Designing a minibinder against low molecular weight phosphotyrosine protein phosphatase

This site on low molecular weight phosphotyrosine protein phosphatase poses a problem of mixed chemistry. Its loops carry aromatic rings among charged and polar groups, so a binder has to cover greasy surface while replacing the hydrogen bonds those groups make with water.

Target sequence: MAEQVTKSVLFVCLGNICRSPIAEAVFRKLVTDQNVSDNWVIDSSAVSDWNVGRSPDPRAVSCLRHHGINTAHKARQITKEDFATFDYILCMDESNLRDLNRKGNQVKNCRAKIELLGSYDPQKQLIIEDPYYGNDSDFEAVYQQCVRCCRAFLEKVR

The starting binder, a helical protein of 72 residues: SNMSEKELQAEIDARVEVLNQMLHGILAPIYQEYKKQNPSKKARREFNKFLYKIQSGALKEYRKYLRLKLGQ

This is the structural model for those sequences.
């Protein structure tokens, strides 16, 4: 058996119904396809409590399904425990990052590395824009950006 | 109401989703018209967040109302 170190990643956006569920589902498929899913704990959450308990946006689900990816998630707000238990907290935009850094500074045992997921984008597109008031092409753009970022992230932290 | 708890939750979810679709139908064109005015990316993200907060807040209040009225 190869030596394995379990790692953990939490994908975070404002509402946990569009961007972070897409990133979570994409990363889960990536590690599954590479046969390293047992090495990862993967989840997503929201900065806000606005959508707690809701399933992902149907347009996000449709986008993922078009790419052969299923998702089942219930929106939840990030907790103090998340900062102490996850190795990586990867968020979507500067507002997320600012709020997460503030929350993380209030946690005594914050171990998580809090970063923009877009900082891994080889195309240098730092921000993953919220598609909620956009169209299907905006959701596809989020998906494609998440694929690039998650692939680069996995290569860096393997 | 004589509904089971599961039936009550499903009815509430269905009604909340109808309002959600109606609000999105109103707010998305407002956002798109704003975007056509070529605001900065920061301003666009702030407006998106503002509209999203209004919509989510309304749904939260409607859910509370329905729980009270249908759950008796």
């Amino acid at each position: 058996m190869a030596e394995q170190v379990t790692k953990s990643v939490l994908f975070v956006c404002l509402g946990n119904i569009c961007r972070s569920p897409i990133a979570e589902a994409v990363f889960r498929k990536l590690v599954t396809d590479q046969n390293v899913s047992d090495n990862w704990v993967i989840d997503s959450s929201a900065v806000s409590d606005w959508n707690v308990g809701r399933s992902p946006d149907p347009r996000a689900v449709s986008c993922l399904r078009h790419h052969g990816i299923n998702t089942a998630h219930k929106a939840r707000q990030i907790t103090k425990e998340d900062f102490a238990t996850f190795d990586y907290i990867l968020c979507m935009d500067e507002s997320n990052l600012r709020d997460l850094n503030r929350k993380g500074n209030q946690v005594k045992n914050c171990r998580a590395k809090i970063e923009l997921l877009g900082s891994y984008d080889p195309q240098k597109q730092l921000i993953i824009e919220d598609p909620y008031y956009g169209n299907d092409s905006d959701f596809e753009a989020v998906y494609q950006q998440c694929v690039r970022c998650c692939r680069a992230f996995l290569e860096k932290v393997r | 109401s004589n509904m089971s708890e599961k039936e009550l939750q499903a009815e509430i979810d269905a009604r909340v989703e109808v309002l959600n679709q109606m609000l999105h139908g109103i707010l998305a064109p407002i956002y798109q018209e704003y975007k056509k005015q070529n605001p900065s990316k920061k301003a666009r993200r702030e407006f998106n967040k503002f509209l999203y907060k209004i919509q989510s807040g309304a749904l939260k209040e409607y859910r509370k109302y329905l729980r009270l009225k249908l759950g008796q």

Every structure and outcome here reflects a computed view of the interface, with nothing measured in a laboratory. Each mutant is compared with the parent sequence, meaning the best design up to that point. Target residues are marked as such; all others belong to the binder.

1. L27, in the first helix, rests against target Y133. Would swapping the parent sequence for the L27->F mutant improve the binder? No, the prediction is a lateral change, and the parent stays. Phenylalanine meets the same ring, suggesting that either hydrophobic side chain serves.

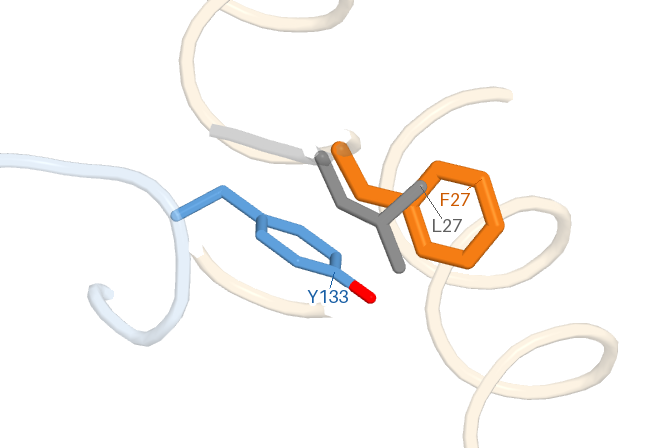
L27->F beside target Y133, with the old side chain in gray, the new one in orange and the target in blue. The close-ups each come from a single predicted structure, whose polar contacts are dashed; the text counts only contacts that most of the models share.

2. L51, in the second helix, lies against target Y133 and hydrogen-bonds to it through the backbone. Imagine a binder differing only by L51->D: how would its affinity compare? Predicted affinity is far lower. Aspartate keeps both contacts, though N48 slips off target D130. Burying a charge against an aromatic ring is the likely cost.

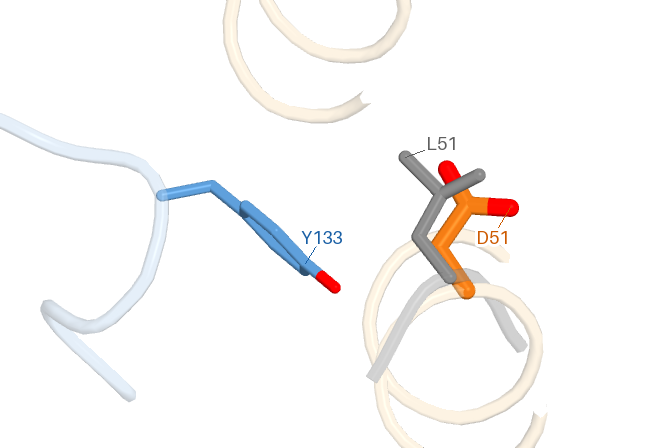
L51->D beside target Y133.

3. Does L27->F/L51->A, which replaces two leucines touching target Y133, lose or gain affinity? It is predicted to lose affinity. Both new residues reach that tyrosine, while R45 picks up target D93 and N48 leaves target D130. Since L27->F alone is neutral, the alanine is probably responsible, covering less of the ring than leucine.

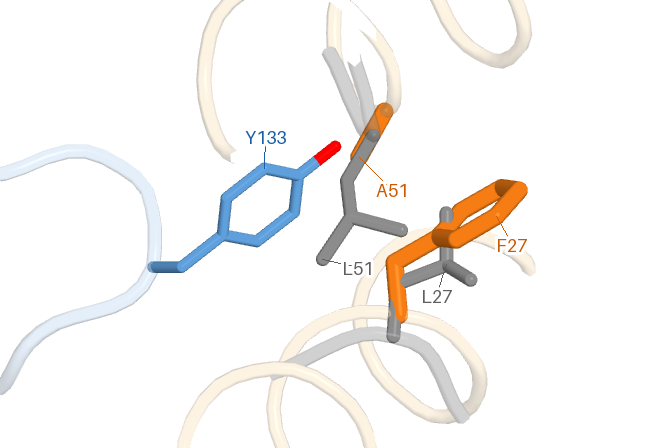
L27->F/L51->A around target Y133.

4. A28, like L51, sits against target Y133. Would A28->M/L51->V improve on the parent sequence? No, it is a large predicted setback. Both positions keep their contacts, but H24 loses its hydrogen bond to the backbone of target Y132. Methionine may crowd the site, or branched valine may suit the helix poorly; their effects cannot be separated.

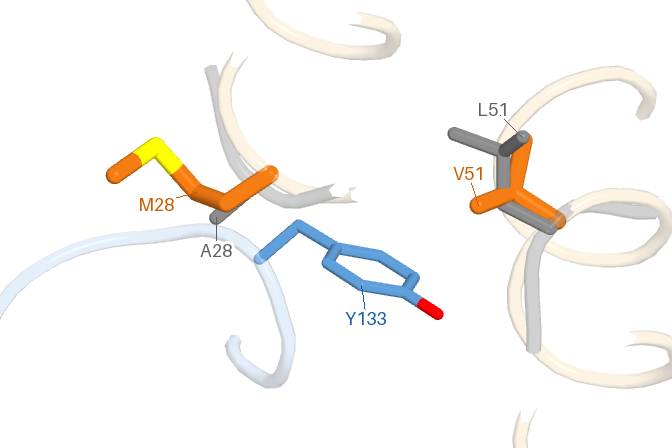
A28->M/L51->V around target Y133.

5. K49 touches target L14 and hydrogen-bonds to target S95, while S56 lies on target W50. How would affinity compare with K49->L/S56->A? Predicted affinity is higher, and this mutant becomes the parent sequence. L49 only grazes the lysine's former partners, and A56 stays on the tryptophan. N20 loses its hydrogen bond to target Y132, and R63 approaches the like-charged target R54, so the contacts do not explain the gain. Both new residues favor helices, which may help.

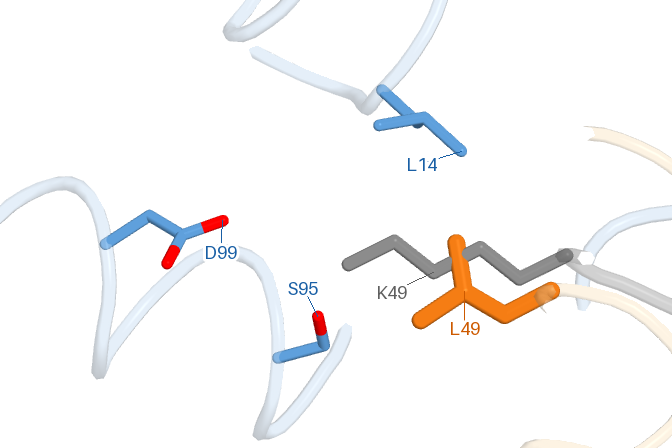
K49->L with target L14, S95 and D99.

6. L51 contacts target Y133, and A56 contacts target W50. Does L51->F/A56->T lose or gain affinity? It loses heavily in the prediction. The same contacts persist and offer no explanation, although either bulkier side chain could fit less comfortably against its ring.

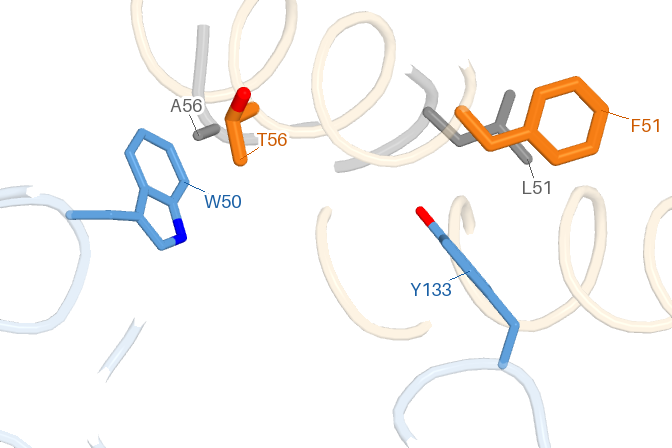
L51->F/A56->T with target W50 and Y133.

7. K41 just brushes target E129, and N48 hydrogen-bonds to the backbone of target D130. Would switching to K41->R/N48->K improve the binder? No, the computed result is a large setback. Yet R41 forms a salt bridge with target E129, and K48 keeps the hydrogen bond while pressing against target D130 and Y133. The added contacts leave the loss unexplained.

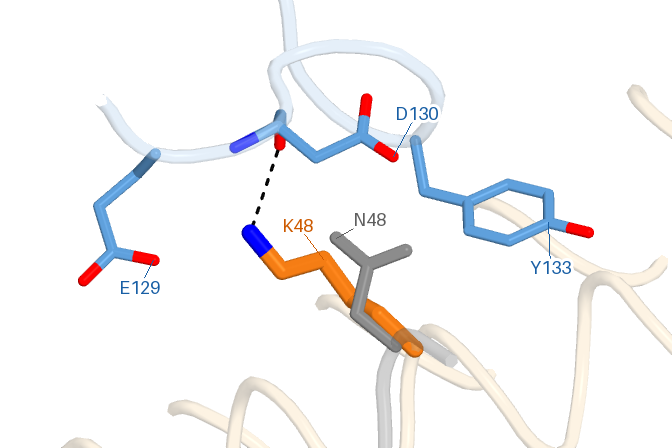
N48->K with target E129, D130 and Y133.

8. Q55 hydrogen-bonds to target Y132 and Y133, while L59 lightly touches target R54. Imagine the parent sequence with Q55->F/L59->D: how would its affinity compare? It is expected to be far lower, and the binder can no longer be placed reliably. Phenylalanine cannot make glutamine's hydrogen bonds, a plausible cause, though the aspartate may contribute.

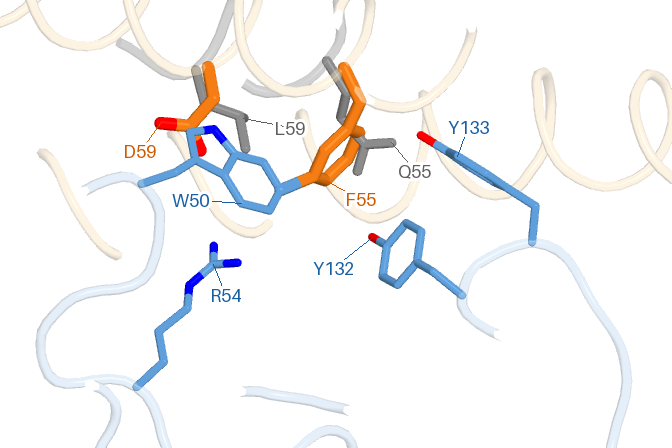
Q55->F/L59->D with target W50, R54, Y132 and Y133.

9. L27 leans on target Y133, and L59 skims target R54. Does L27->K/L59->Q lose or gain affinity? A large loss is predicted, with no dependable bound arrangement. Both mutations replace leucine with a polar residue, which might disturb packing at the interface or within the binder.

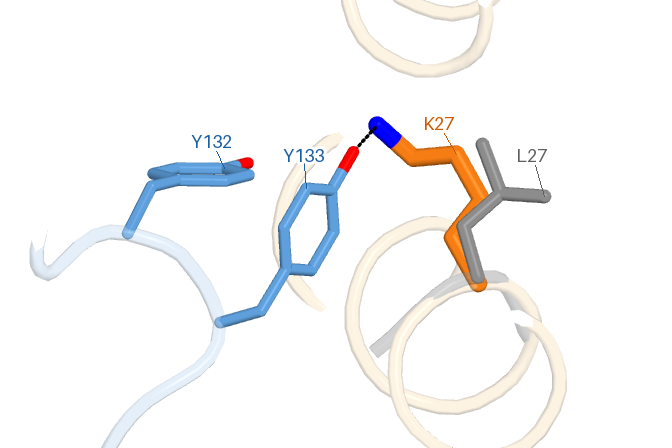
L27->K with target Y132 and Y133.

10. Q32 hydrogen-bonds to the backbone of target Y133, and Q55 bridges target Y132 and Y133. Would Q32->R/Q55->G be an improvement? No, it is modelled as a severe setback. R32 finds no lasting partner, and G55 scarcely reaches target Y133, which also loses its contacts with A28 and the Y52 backbone. Polar contacts gained elsewhere apparently cannot offset the looser hold on this tyrosine.

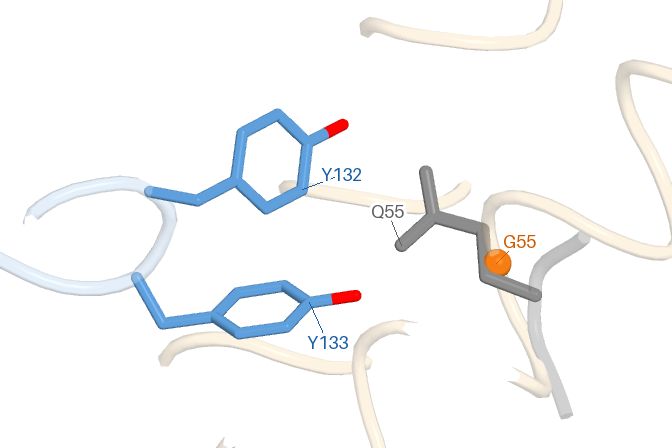
Q55->G with target Y132 and Y133.

11. Suppose the only mutation is Q55->K, at the glutamine linking target Y132 and Y133. How would affinity compare? It is predicted to be far lower. Lysine still engages target Y132, but neither it nor the Y52 backbone hydrogen-bonds to target Y133. Glutamine's amide both donates and accepts hydrogen bonds, which probably suits the paired tyrosines better than a charged group that only donates.

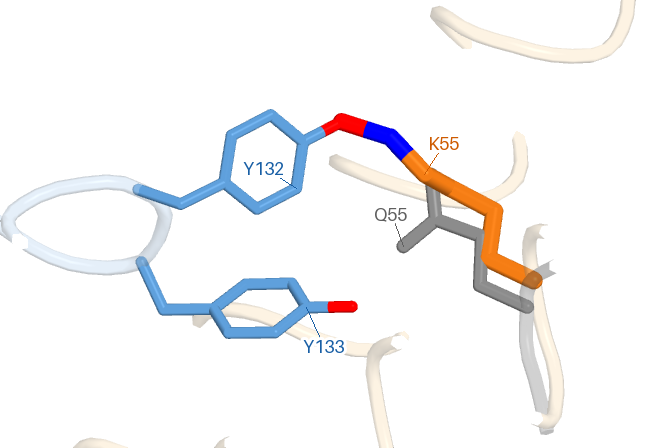
Q55->K with target Y132 and Y133.

12. Does Q55->Y, replacing that same link between the target tyrosines, lose or gain affinity? Predicted affinity falls sharply, and the binder's position becomes uncertain. Tyrosine can hydrogen-bond, but its large, rigid ring probably cannot put the hydroxyl where the amide sits.

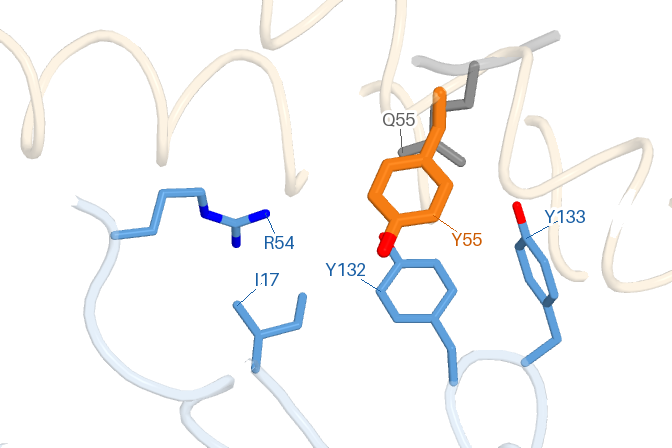
Q55->Y with target I17, R54, Y132 and Y133.

13. L51 adjoins target Y133, while Y52 nestles among target L14, W50 and Y132 and hydrogen-bonds to target N51. Would L51->F/Y52->F improve the binder? No, a large setback is predicted. F51 keeps the leucine's contacts, but F52 loses target W50 and N51 while touching target G15. The missing hydroxyl may matter, although L51->F also appears in mutant 6 and could account for both losses.

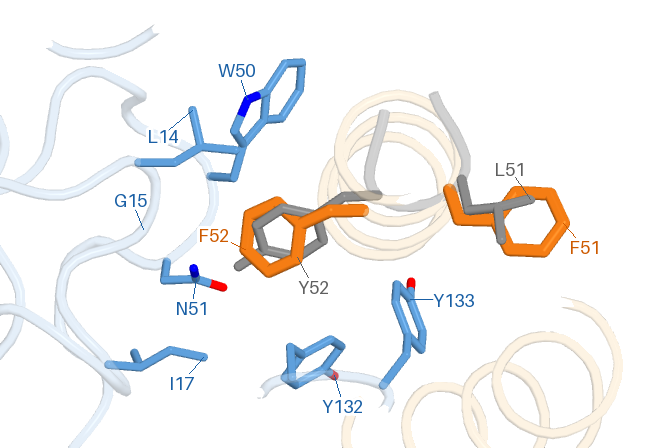
L51->F/Y52->F with target residues including L14, W50, N51, Y132 and Y133.

14. Y31 lies against target Y133, and N48 hydrogen-bonds to the backbone of target D130. How would a Y31->F/N48->G version compare? Its predicted affinity is roughly unchanged, so the parent stays. F31 maintains the ring contact, while G48 gives up the hydrogen bond and only grazes target Y133. Both the Y31 hydroxyl and the N48 side chain appear dispensable.

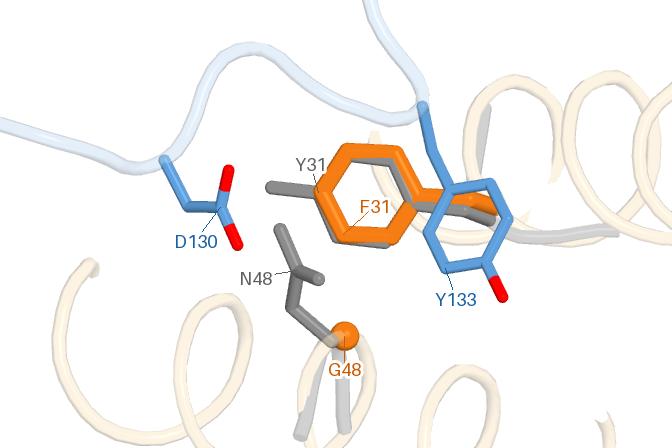
Y31->F/N48->G with target D130 and Y133.

15. R45 runs along target I127 and forms a salt bridge with target E129. Does R45->A lose or gain affinity? Neither is predicted, and R45 is retained. Alanine makes no consistent target contact, while N48 settles against target D130. The salt bridge may contribute little because water competes for both charges.

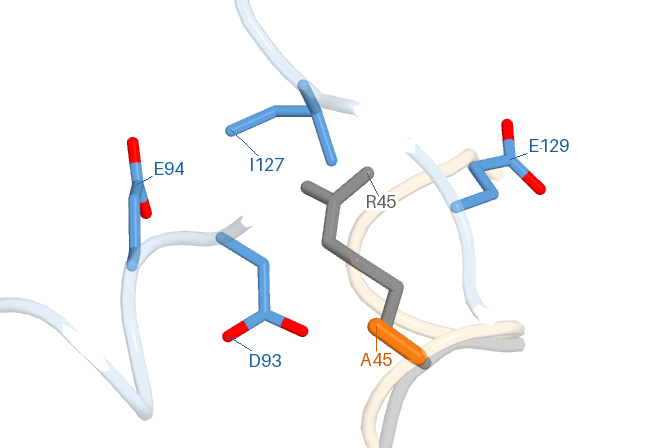
R45->A with target D93, E94, I127 and E129.

16. Y52 touches target L14, W50 and Y132, and hydrogen-bonds to target N51 and, through its backbone, target Y133. Would swapping in Y52->R improve the binder? Yes, it is a predicted improvement and is carried forward. Arginine gives up those hydrogen bonds but keeps the packing, extends it to target Y133 and forms a salt bridge with target D130. Its flat, positive end probably suits an acid surrounded by aromatic rings.

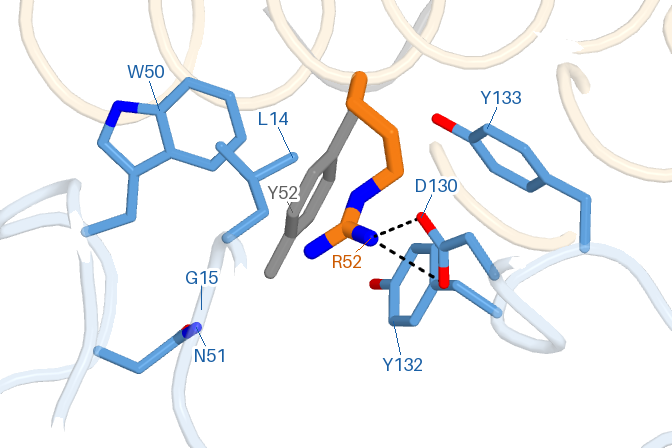
Y52->R with target residues including L14, W50, D130, Y132 and Y133.

The best design overall carries K49->L/Y52->R/S56->A. It is predicted to be far better than the start, with a confidently modelled interface.

Its sequence: SNMSEKELQAEIDARVEVLNQMLHGILAPIYQEYKKQNPSKKARREFNLFLRKIQAGALKEYRKYLRLKLGQ

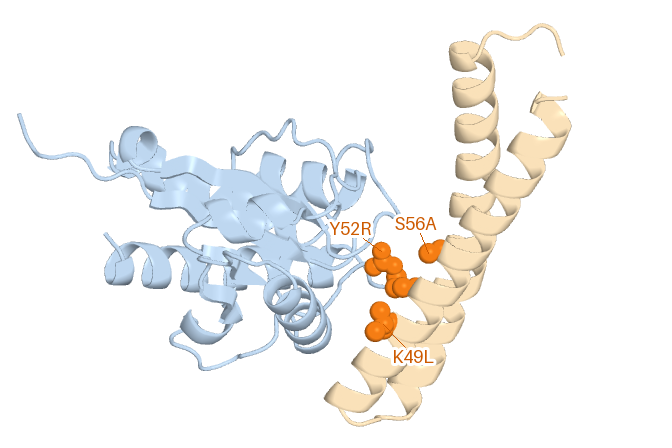
The whole complex, with the target in pale blue, the binder in pale orange and the K49->L/Y52->R/S56->A side chains as orange spheres.

The predictions favor a binder built around target Y132 and Y133. Glutamine at 55 hydrogen-bonds to both, and leucine at 51 supplies a medium-sized hydrophobic surface; every mutant altering either position fares worse. H24, L27, A28, Y31 and Q32 complete the enclosure, with phenylalanine tolerated at 27 and 31. Position 52 favors arginine over tyrosine, probably because it reaches target D130 as well as the rings. Leucine at 49 and alanine at 56, facing target L14 and W50, are favored as a pair.

The predictions argue against a negative charge at 51, a positive or aromatic side chain at 55, and polar replacements at 27 and 59 together. They also give little reason to pursue salt bridges to target E129.